Researcher: The target is the iron-sulfur cluster repair protein DnrN from Porphyromonas macacae.

Target sequence: MDYVLKIYHRNWKAGALKIKDLAHKVAEVHGETHPELLEVRDLFDAALTALEEHLIKKNRYFSPISMNWCRPWRTKHPYRSSTAAVISFPIAVMEDDHEAEGERFKYMRKITNGFTAPQDGCASYRLLMEELDRFEQHLHRHIHLENNLIFPQAIELQNSHMAS

Starting minibinder sequence: MSEAERLLEQARQAQADGDPDAADRTMQRVHELIVEVSNSDDDDYIEASMRVFLRIAREQNSPALLLSILQNPPV

A model of the two together, with the target as the first chain:
Amino acid sequence: MDYVLKIYHRNWKAGALKIKDLAHKVAEVHGETHPELLEVRDLFDAALTALEEHLIKKNRYFSPISMNWCRPWRTKHPYRSSTAAVISFPIAVMEDDHEAEGERFKYMRKITNGFTAPQDGCASYRLLMEELDRFEQHLHRHIHLENNLIFPQAIELQNSHMAS
Amino acid sequence: MSEAERLLEQARQAQADGDPDAADRTMQRVHELIVEVSNSDDDDYIEASMRVFLRIAREQNSPALLLSILQNPPV
């Protein structure tokens, strides 16, 4: 079991829960005059649920037990593609999750005019906008790294090993 | 990046020596290095480091290293 990933997941979630709490407070105080904040609150709640499920799926799909496709290369027992796990399926699931979360944050950015607090917004309102912008920037960089570098090269490695 | 190569070679040697506990401990150190790189604020450093990890995984035919890369946390 990878204790380092579990500790990192807990620390990541603690930071995200602070943003969630902030979004709820800002929506409570300012939501009647800025109704888009009610949507931001609900969208971020949904994003946290979806990202936690995404992480659970990623750990399940890429655990040593689930990664049977690695065992043929170590044991010299090739698996046929019809009977062995093919990494492209769980990768496609990860990419679908990435697109869904990318679109969710794109919509949040749109309804907040680019994560811009109004001039009369309090410090918590400004902090929430800054934290959401930072969260989306990190999400986009994670998505870019996995979709355009890690996942294509993992597929290539599996395919070249199976072809030999 | 030479640290990742040393750690992976230690894991291979420990497994060849019949010490799977030492191999597991070494691979946990590799996981820690990947997580540390993933937590950097420098996106160019993250991408460059992941390219090195992927190259090493391919050159050494290391499913364990590839698995560690695939499990990196979202941010």
């Amino acid at each position: 079991m990878d204790y380092v990933l579990k500790i990192y997941h807990r620390n990541w979630k603690a930071g995200a829960l602070k943003i969630k709490d902030l979004a709820h407070k800002v929506a409570e105080v300012h939501g009647e005059t800025h109704p888009e904040l009610l949507e931001v609150r609900d969208l971020f709640d949904a994003a946290l649920t979806a990202l936690e499920e995404h992480l659970i799926k990623k750990n399940r799909y890429f655990s040593p037990i689930s990664m049977n496709w690695c065992r043929p290369w170590r044991t010299k027992h090739p698996y046929r593609s019809s009977t062995a796990a093919v990494i492209s399926f769980p990768i496609a699931v990860m990419e679908d999750d990435h697109e869904a979360e990318g679109e969710r944050f794109k919509y949040m950015r749109k309804i907040t005019n680019g994560f811009t607090a109004p001039q009369d917004g309090c410090a918590s309102y400004r902090l929430l906008m800054e934290e959401l912008d930072r969260f989306e920037q990190h999400l986009h960089r994670h998505i870019h790294l996995e979709n355009n570098l890690i996942f294509p090269q993992a597929i290539e490695l599996q395919n070249s090993h199976m072809a030999s | 990046m030479s640290e990742a190569e040393r750690l992976l070679e230690q894991a291979r040697q420990a497994q060849a020596d019949g010490d799977p506990d030492a191999a597991d401990r070494t691979m946990q150190r590799v996981h820690e290095l990947i997580v540390e790189v993933s937590n950097s604020d420098d996106d160019d450093y993250i991408e460059a480091s992941m390219r090195v990890f992927l190259r090493i995984a391919r050159e050494q035919n290391s499913p364990a290293l590839l698995l560690s890369i695939l499990q990196n946390p979202p941010v």

Modeller: All the structures and binding effects discussed here are computed predictions rather than measurements.

Researcher: What happens with E47L and V75A in the binder?

Modeller: The pair is predicted to be damaging, so the starting design remains the reference. Binder E47, in helix 3, grazes target H144, L145 and L149, while the terminal V75 rests on target H138. The mutant has no reliable pose, which leaves the cause open.

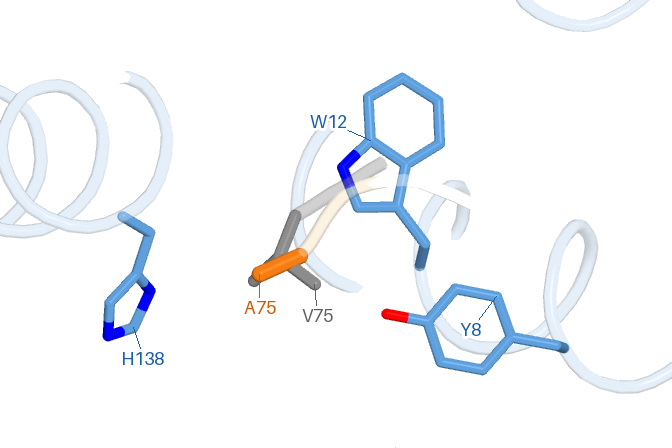
Binder edit V75A with target Y8, W12 and H138, showing the old side chain in gray, the new in orange and target residues in blue. Dashes in these pictures mark polar contacts in a single prediction; the text goes by what most predictions agree on, which may be fewer bonds.

Researcher: What about A64R, in helix 4?

Modeller: That is predicted to be advantageous, and it becomes the reference. Neither alanine nor arginine holds a steady contact, so there is no direct explanation. Any benefit may be indirect, as binder P63 picks up target W69 and binder V75 picks up target W12.

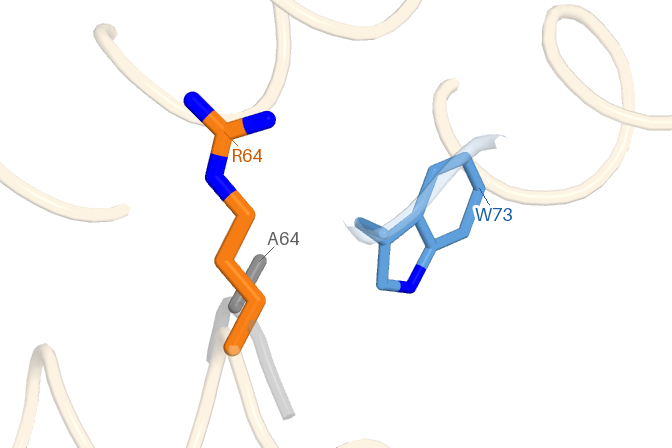
Binder edit A64R with target W73.

Researcher: And S38A together with Q71K?

Modeller: They are predicted to be severely damaging. In helix 2, alanine loses serine's faint touch on target R141. In helix 4, lysine keeps glutamine's packing on target L5 and F62, but trades a hydrogen bond to the target N59 backbone for a salt bridge with target D2. That may be a poor exchange, though either edit could be responsible.

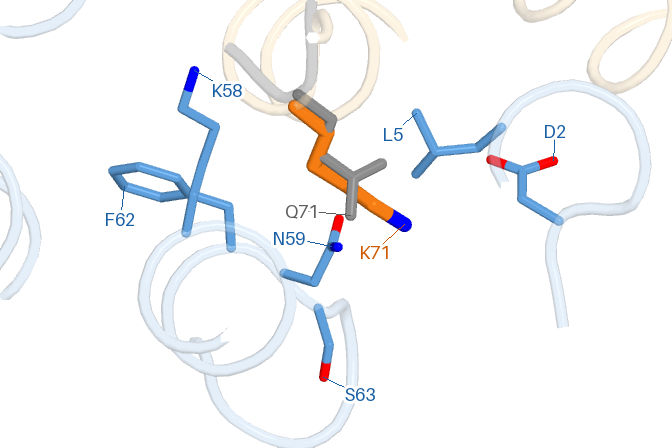
Binder edit Q71K with target D2, L5, K58, N59, F62 and S63.

Researcher: How do Q28F and N72K fare?

Modeller: Heavily damaging, according to the prediction. Binder position 28 swaps a hydrogen bond with target D2 for packing on target V4, and other helix 2 contacts with target V4 and Y8 disappear. At the end of helix 4, lysine keeps the backbone bond to target K58 but loses asparagine's hydrogen bonds to target H142 and E146. Both losses could contribute.

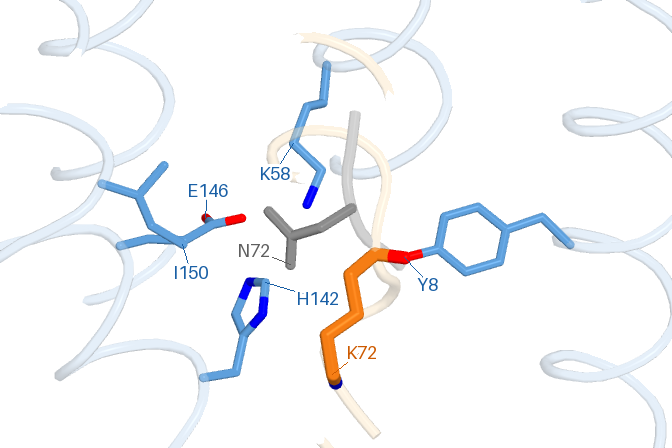
Binder edit N72K with target Y8, K58, H142, E146 and I150.

Researcher: Suppose we combine M50F and P73S.

Modeller: This mutant is predicted to be advantageous and takes over as the reference. Phenylalanine in helix 3 lies on target I150, as methionine does. In the tail, proline's packing on target Y8 gives way to serine's hydrogen bonds with target K58 and E146. The pose shifts: helix 2 leaves target V4 and L5, binder D43 bonds to target H138 and H142, and binder D44 pairs with target R141. These polar links plausibly help, but the edits share the credit.

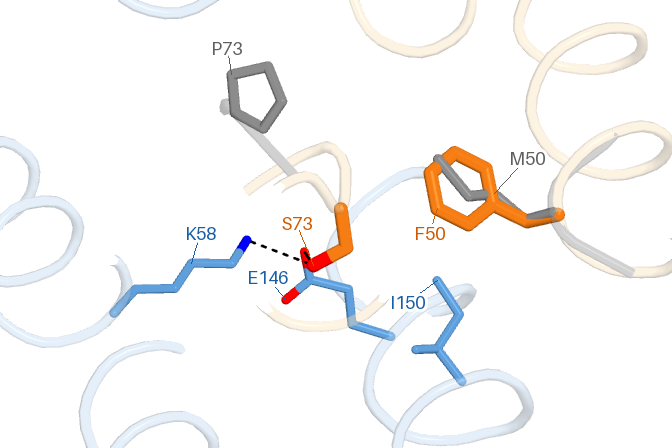
Binder edits P73S and M50F with target K58, E146 and I150, the old binder laid onto the new pose.

Researcher: What do D44A and V75L do?

Modeller: They are predicted to be tolerated, with no real gain, so the reference stands. Alanine removes a helix 3 salt bridge to target R141, but binder D43 forms one instead, perhaps compensating. Leucine retains valine's backbone bonds to target K58 and E146 and its packing on target L139.

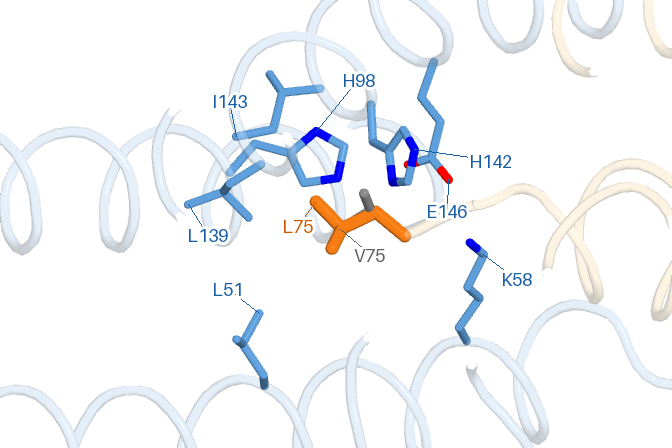
Binder edit V75L with target L51, K58, H98, L139, H142, I143 and E146.

Researcher: And S38D with D44V?

Modeller: The prediction is again tolerated, and the reference is unchanged. Binder position 38 goes from no steady contact to a salt bridge with target R10. Valine drops the bridge to target R141, and binder D43 again steps in, suggesting that D44 is dispensable.

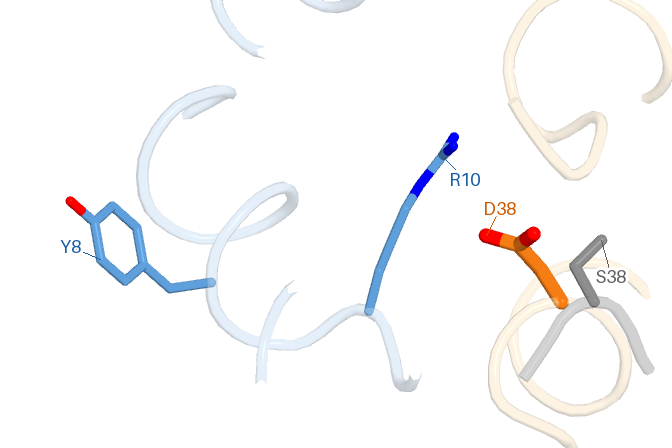
Binder edit S38D with target Y8 and R10.

Researcher: What does V75L do alone?

Modeller: It is predicted to be tolerated, essentially neutral, and is not carried forward. The backbone bonds persist and gain a partner in target H54, while packing moves from target L139 and H142 to H98, L139 and I143. This hydrophobic spot seems to accept either side chain.

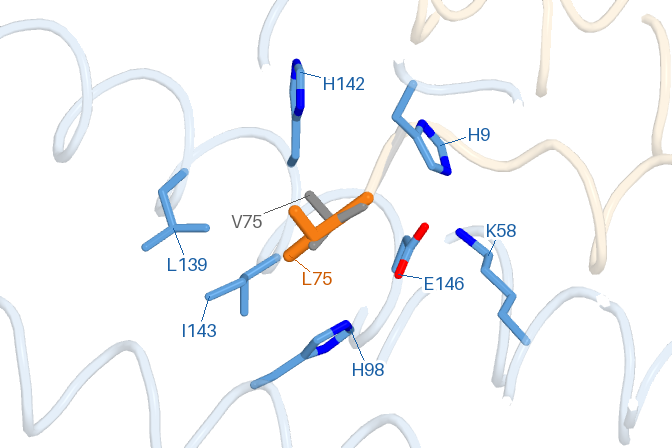
Binder edit V75L with target H9, K58, H98, L139, H142, I143 and E146.

Researcher: How about S38A and R64Y?

Modeller: Together they are predicted to be damaging. Binder position 38 has no steady contact either way. Where arginine only brushes target C70, tyrosine packs on target P64 and W69, but binder P63 loses target W73 and binder L66 loses target W69. The ring may be displacing its neighbours, although its effect is not isolated.

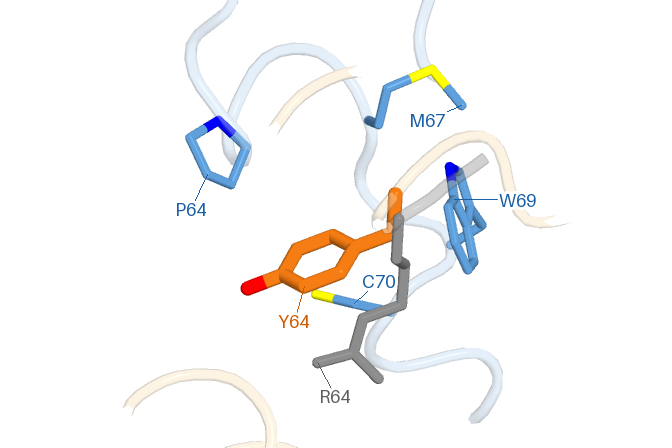
Binder edit R64Y with target P64, M67, W69 and C70.

Researcher: What if the tail carries S73V?

Modeller: The predicted effect is damaging. Valine packs on target H142, L145, E146 and I150, but has no hydroxyl for the bonds to target K58 and E146. Binder D43 also loses both histidine partners. Extra hydrophobic contact apparently cannot replace serine's hydrogen bonding between these charged residues.

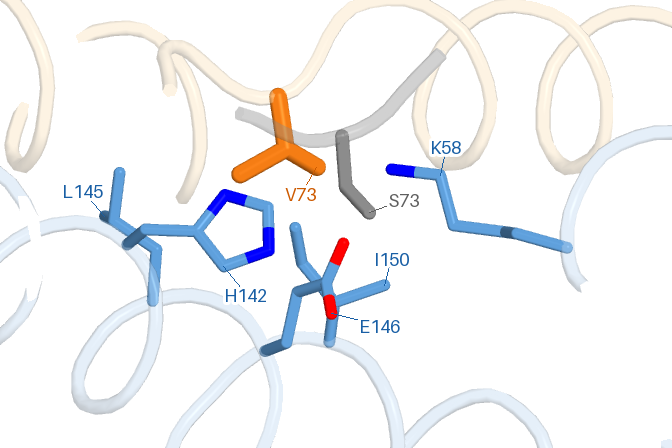
Binder edit S73V with target K58, H142, L145, E146 and I150.

Researcher: And V75P?

Modeller: That is also predicted to be damaging. Proline packs on target W12 and L55 instead of L139 and H142, and a backbone bond to target H142 replaces those to K58 and E146. Its ring restricts the backbone and leaves no amide hydrogen, which may spoil the anchoring that valine and leucine both allow.

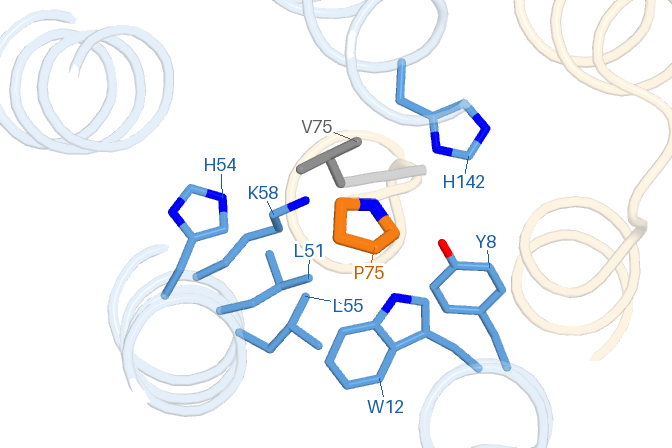
Binder edit V75P with target Y8, W12, L51, H54, L55, K58 and H142.

Researcher: What comes of A57I, in helix 3?

Modeller: It is predicted to be severely damaging, although both side chains merely skim target L157. Nearby, binder R58 loses its packing on that leucine and binder N61 its bond to target H161. The branched side chain may disturb the end of the helix, but the contacts hardly explain so large a drop.

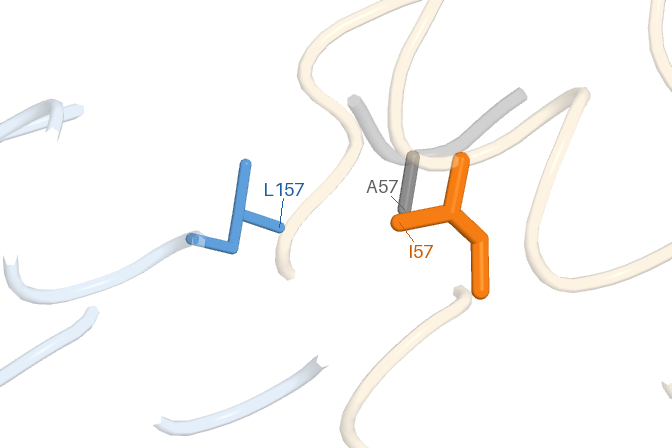
Binder edit A57I with target L157.

Researcher: Consider S38L with P74V.

Modeller: The prediction is strongly damaging. Leucine gains only glancing contacts at binder position 38. In the tail, proline's packing on target H142, L145 and E146 is replaced by a backbone bond to H142. The pose shifts, and binder D43 loses its histidine bonds. Proline may hold the tail in shape, but leucine could share the blame.

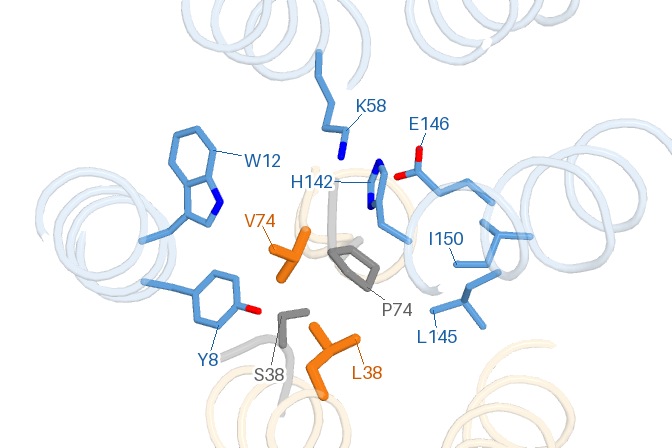
Binder edits P74V and S38L with target Y8, W12, K58, H142, L145, E146 and I150.

Researcher: What about N61D, in the loop before helix 4?

Modeller: It is predicted to be tolerated, leaving the reference as it is. Aspartate loses asparagine's packing on target H161 but keeps the hydrogen bond, which either side chain can accept.

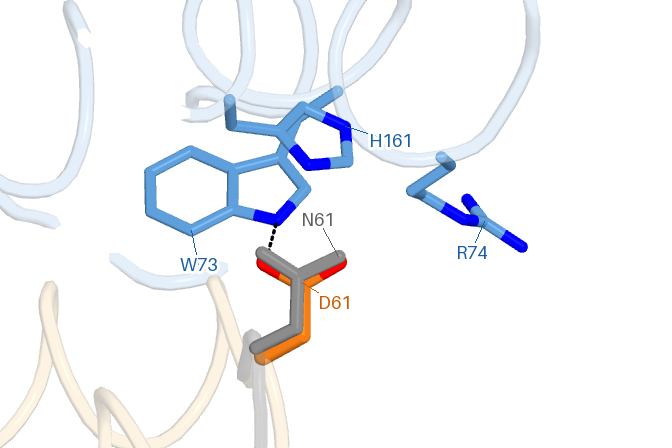
Binder edit N61D with target W73, R74 and H161.

Researcher: And V35Q plus S73D?

Modeller: That combination is predicted to be very damaging. Binder position 35, in helix 2, has no steady contact before or after. Aspartate replaces serine's hydrogen bonds with a salt bridge to target K58, but also sits close to the negative target E146. Repulsion is a plausible cause, though V35Q cannot be excluded.

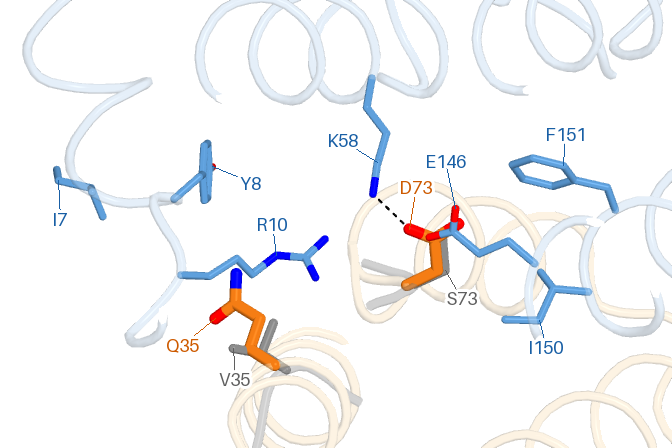
Binder edits S73D and V35Q with target I7, Y8, R10, K58, E146, I150 and F151.

Researcher: How does D43E compare?

Modeller: It is predicted to be tolerated, with too little change to replace the reference. The longer acid in helix 3 loses the bond to target H138 but still bonds to H142 and packs on R141, so this basic patch seems to accept either length.

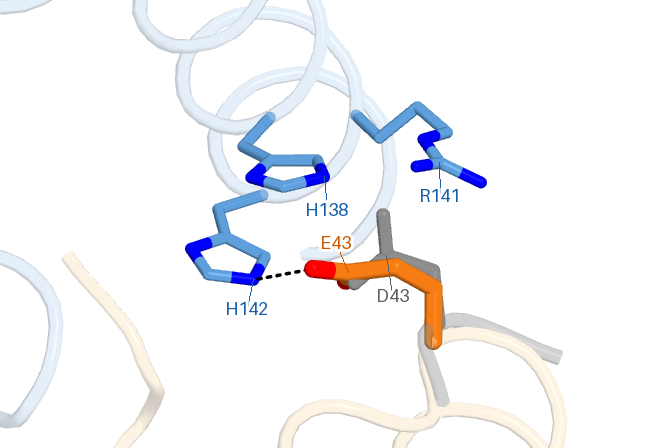
Binder edit D43E with target H138, R141 and H142.

Researcher: What happens with L70Q, in helix 4?

Modeller: Glutamine is predicted to be damaging there. It touches the same target residues as leucine: F62, F151 and A154. The likely cost is burying a polar amide against nonpolar side chains that offer no hydrogen bonds.

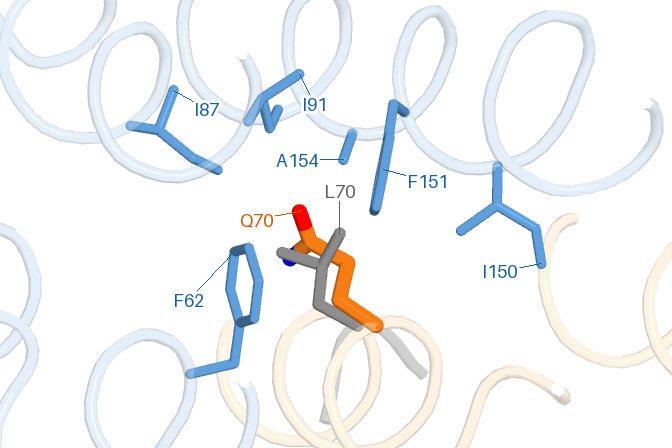
Binder edit L70Q with target F62, I87, I91, I150, F151 and A154.

Researcher: And F50E with L70F?

Modeller: The pair is predicted to be severely damaging. Glutamate leaves target I150 for L145. The new phenylalanine keeps target F62 and F151, loses A154 and spreads onto K58, E146 and I150. Either a charge on a hydrophobic surface or an oversized ring could account for it.

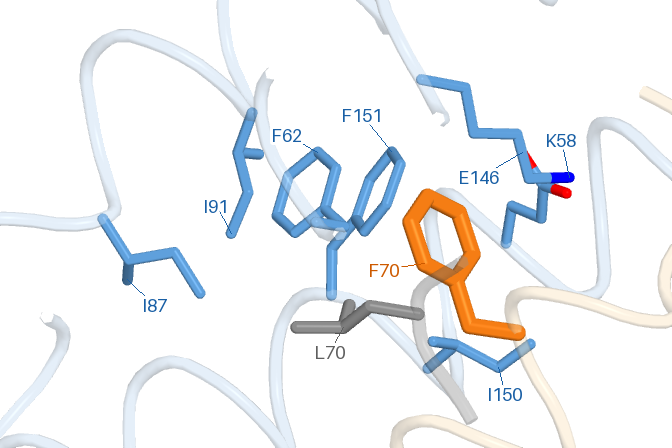
Binder edit L70F with target K58, F62, I87, I91, E146, I150 and F151.

Researcher: What about F50Y and R51K?

Modeller: They are predicted to be advantageous, giving a new reference. Both helix 3 positions keep their partners, tyrosine on target I150 and lysine on target L149. Binder N72 gains target Y8 and binder V75 gains target I143, but the contacts do not reveal which edit helps or why.

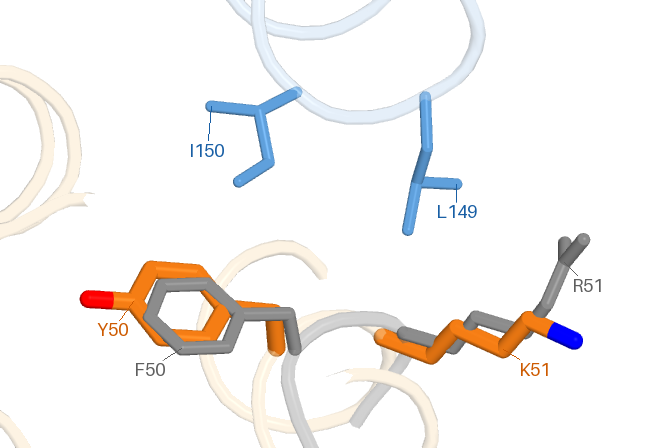
Binder edits F50Y and R51K with target L149 and I150.

Researcher: Which design is best overall?

Modeller: That one, carrying M50Y, R51K, A64R and P73S. It is predicted to be far better than the start, with a confidently modelled interface.

Final sequence: MSEAERLLEQARQAQADGDPDAADRTMQRVHELIVEVSNSDDDDYIEASYKVFLRIAREQNSPRLLLSILQNSPV

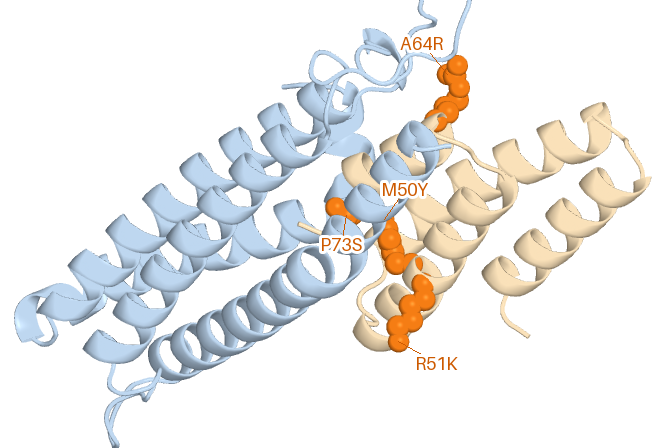
The final complex, with the target pale blue, the binder pale orange and side chains that differ from the start as orange spheres.

Researcher: So what does this target want from a binder?

Modeller: The predictions favor a hydrophobic core with polar anchors beside it. The core has binder L70 against target F62, F151 and A154, flanked by binder L66 and L67, while binder Y50, K51 and L54 cover target L149 and I150. An acid at binder 43 meets target R141 and H142. The tail favors a small, neutral hydrogen-bonding serine at 73 between target K58 and E146, and valine or leucine at 75. Binder R64 is favored for unclear reasons, while 44 and 61 allow some variation.

The predictions argue against glutamine at binder 70, valine at 73, proline at 75 and isoleucine at 57. From paired edits, and so less certainly, they also discourage acids at 50 or 73, lysines at 71 or 72, phenylalanine at 70 and losing the proline at 74.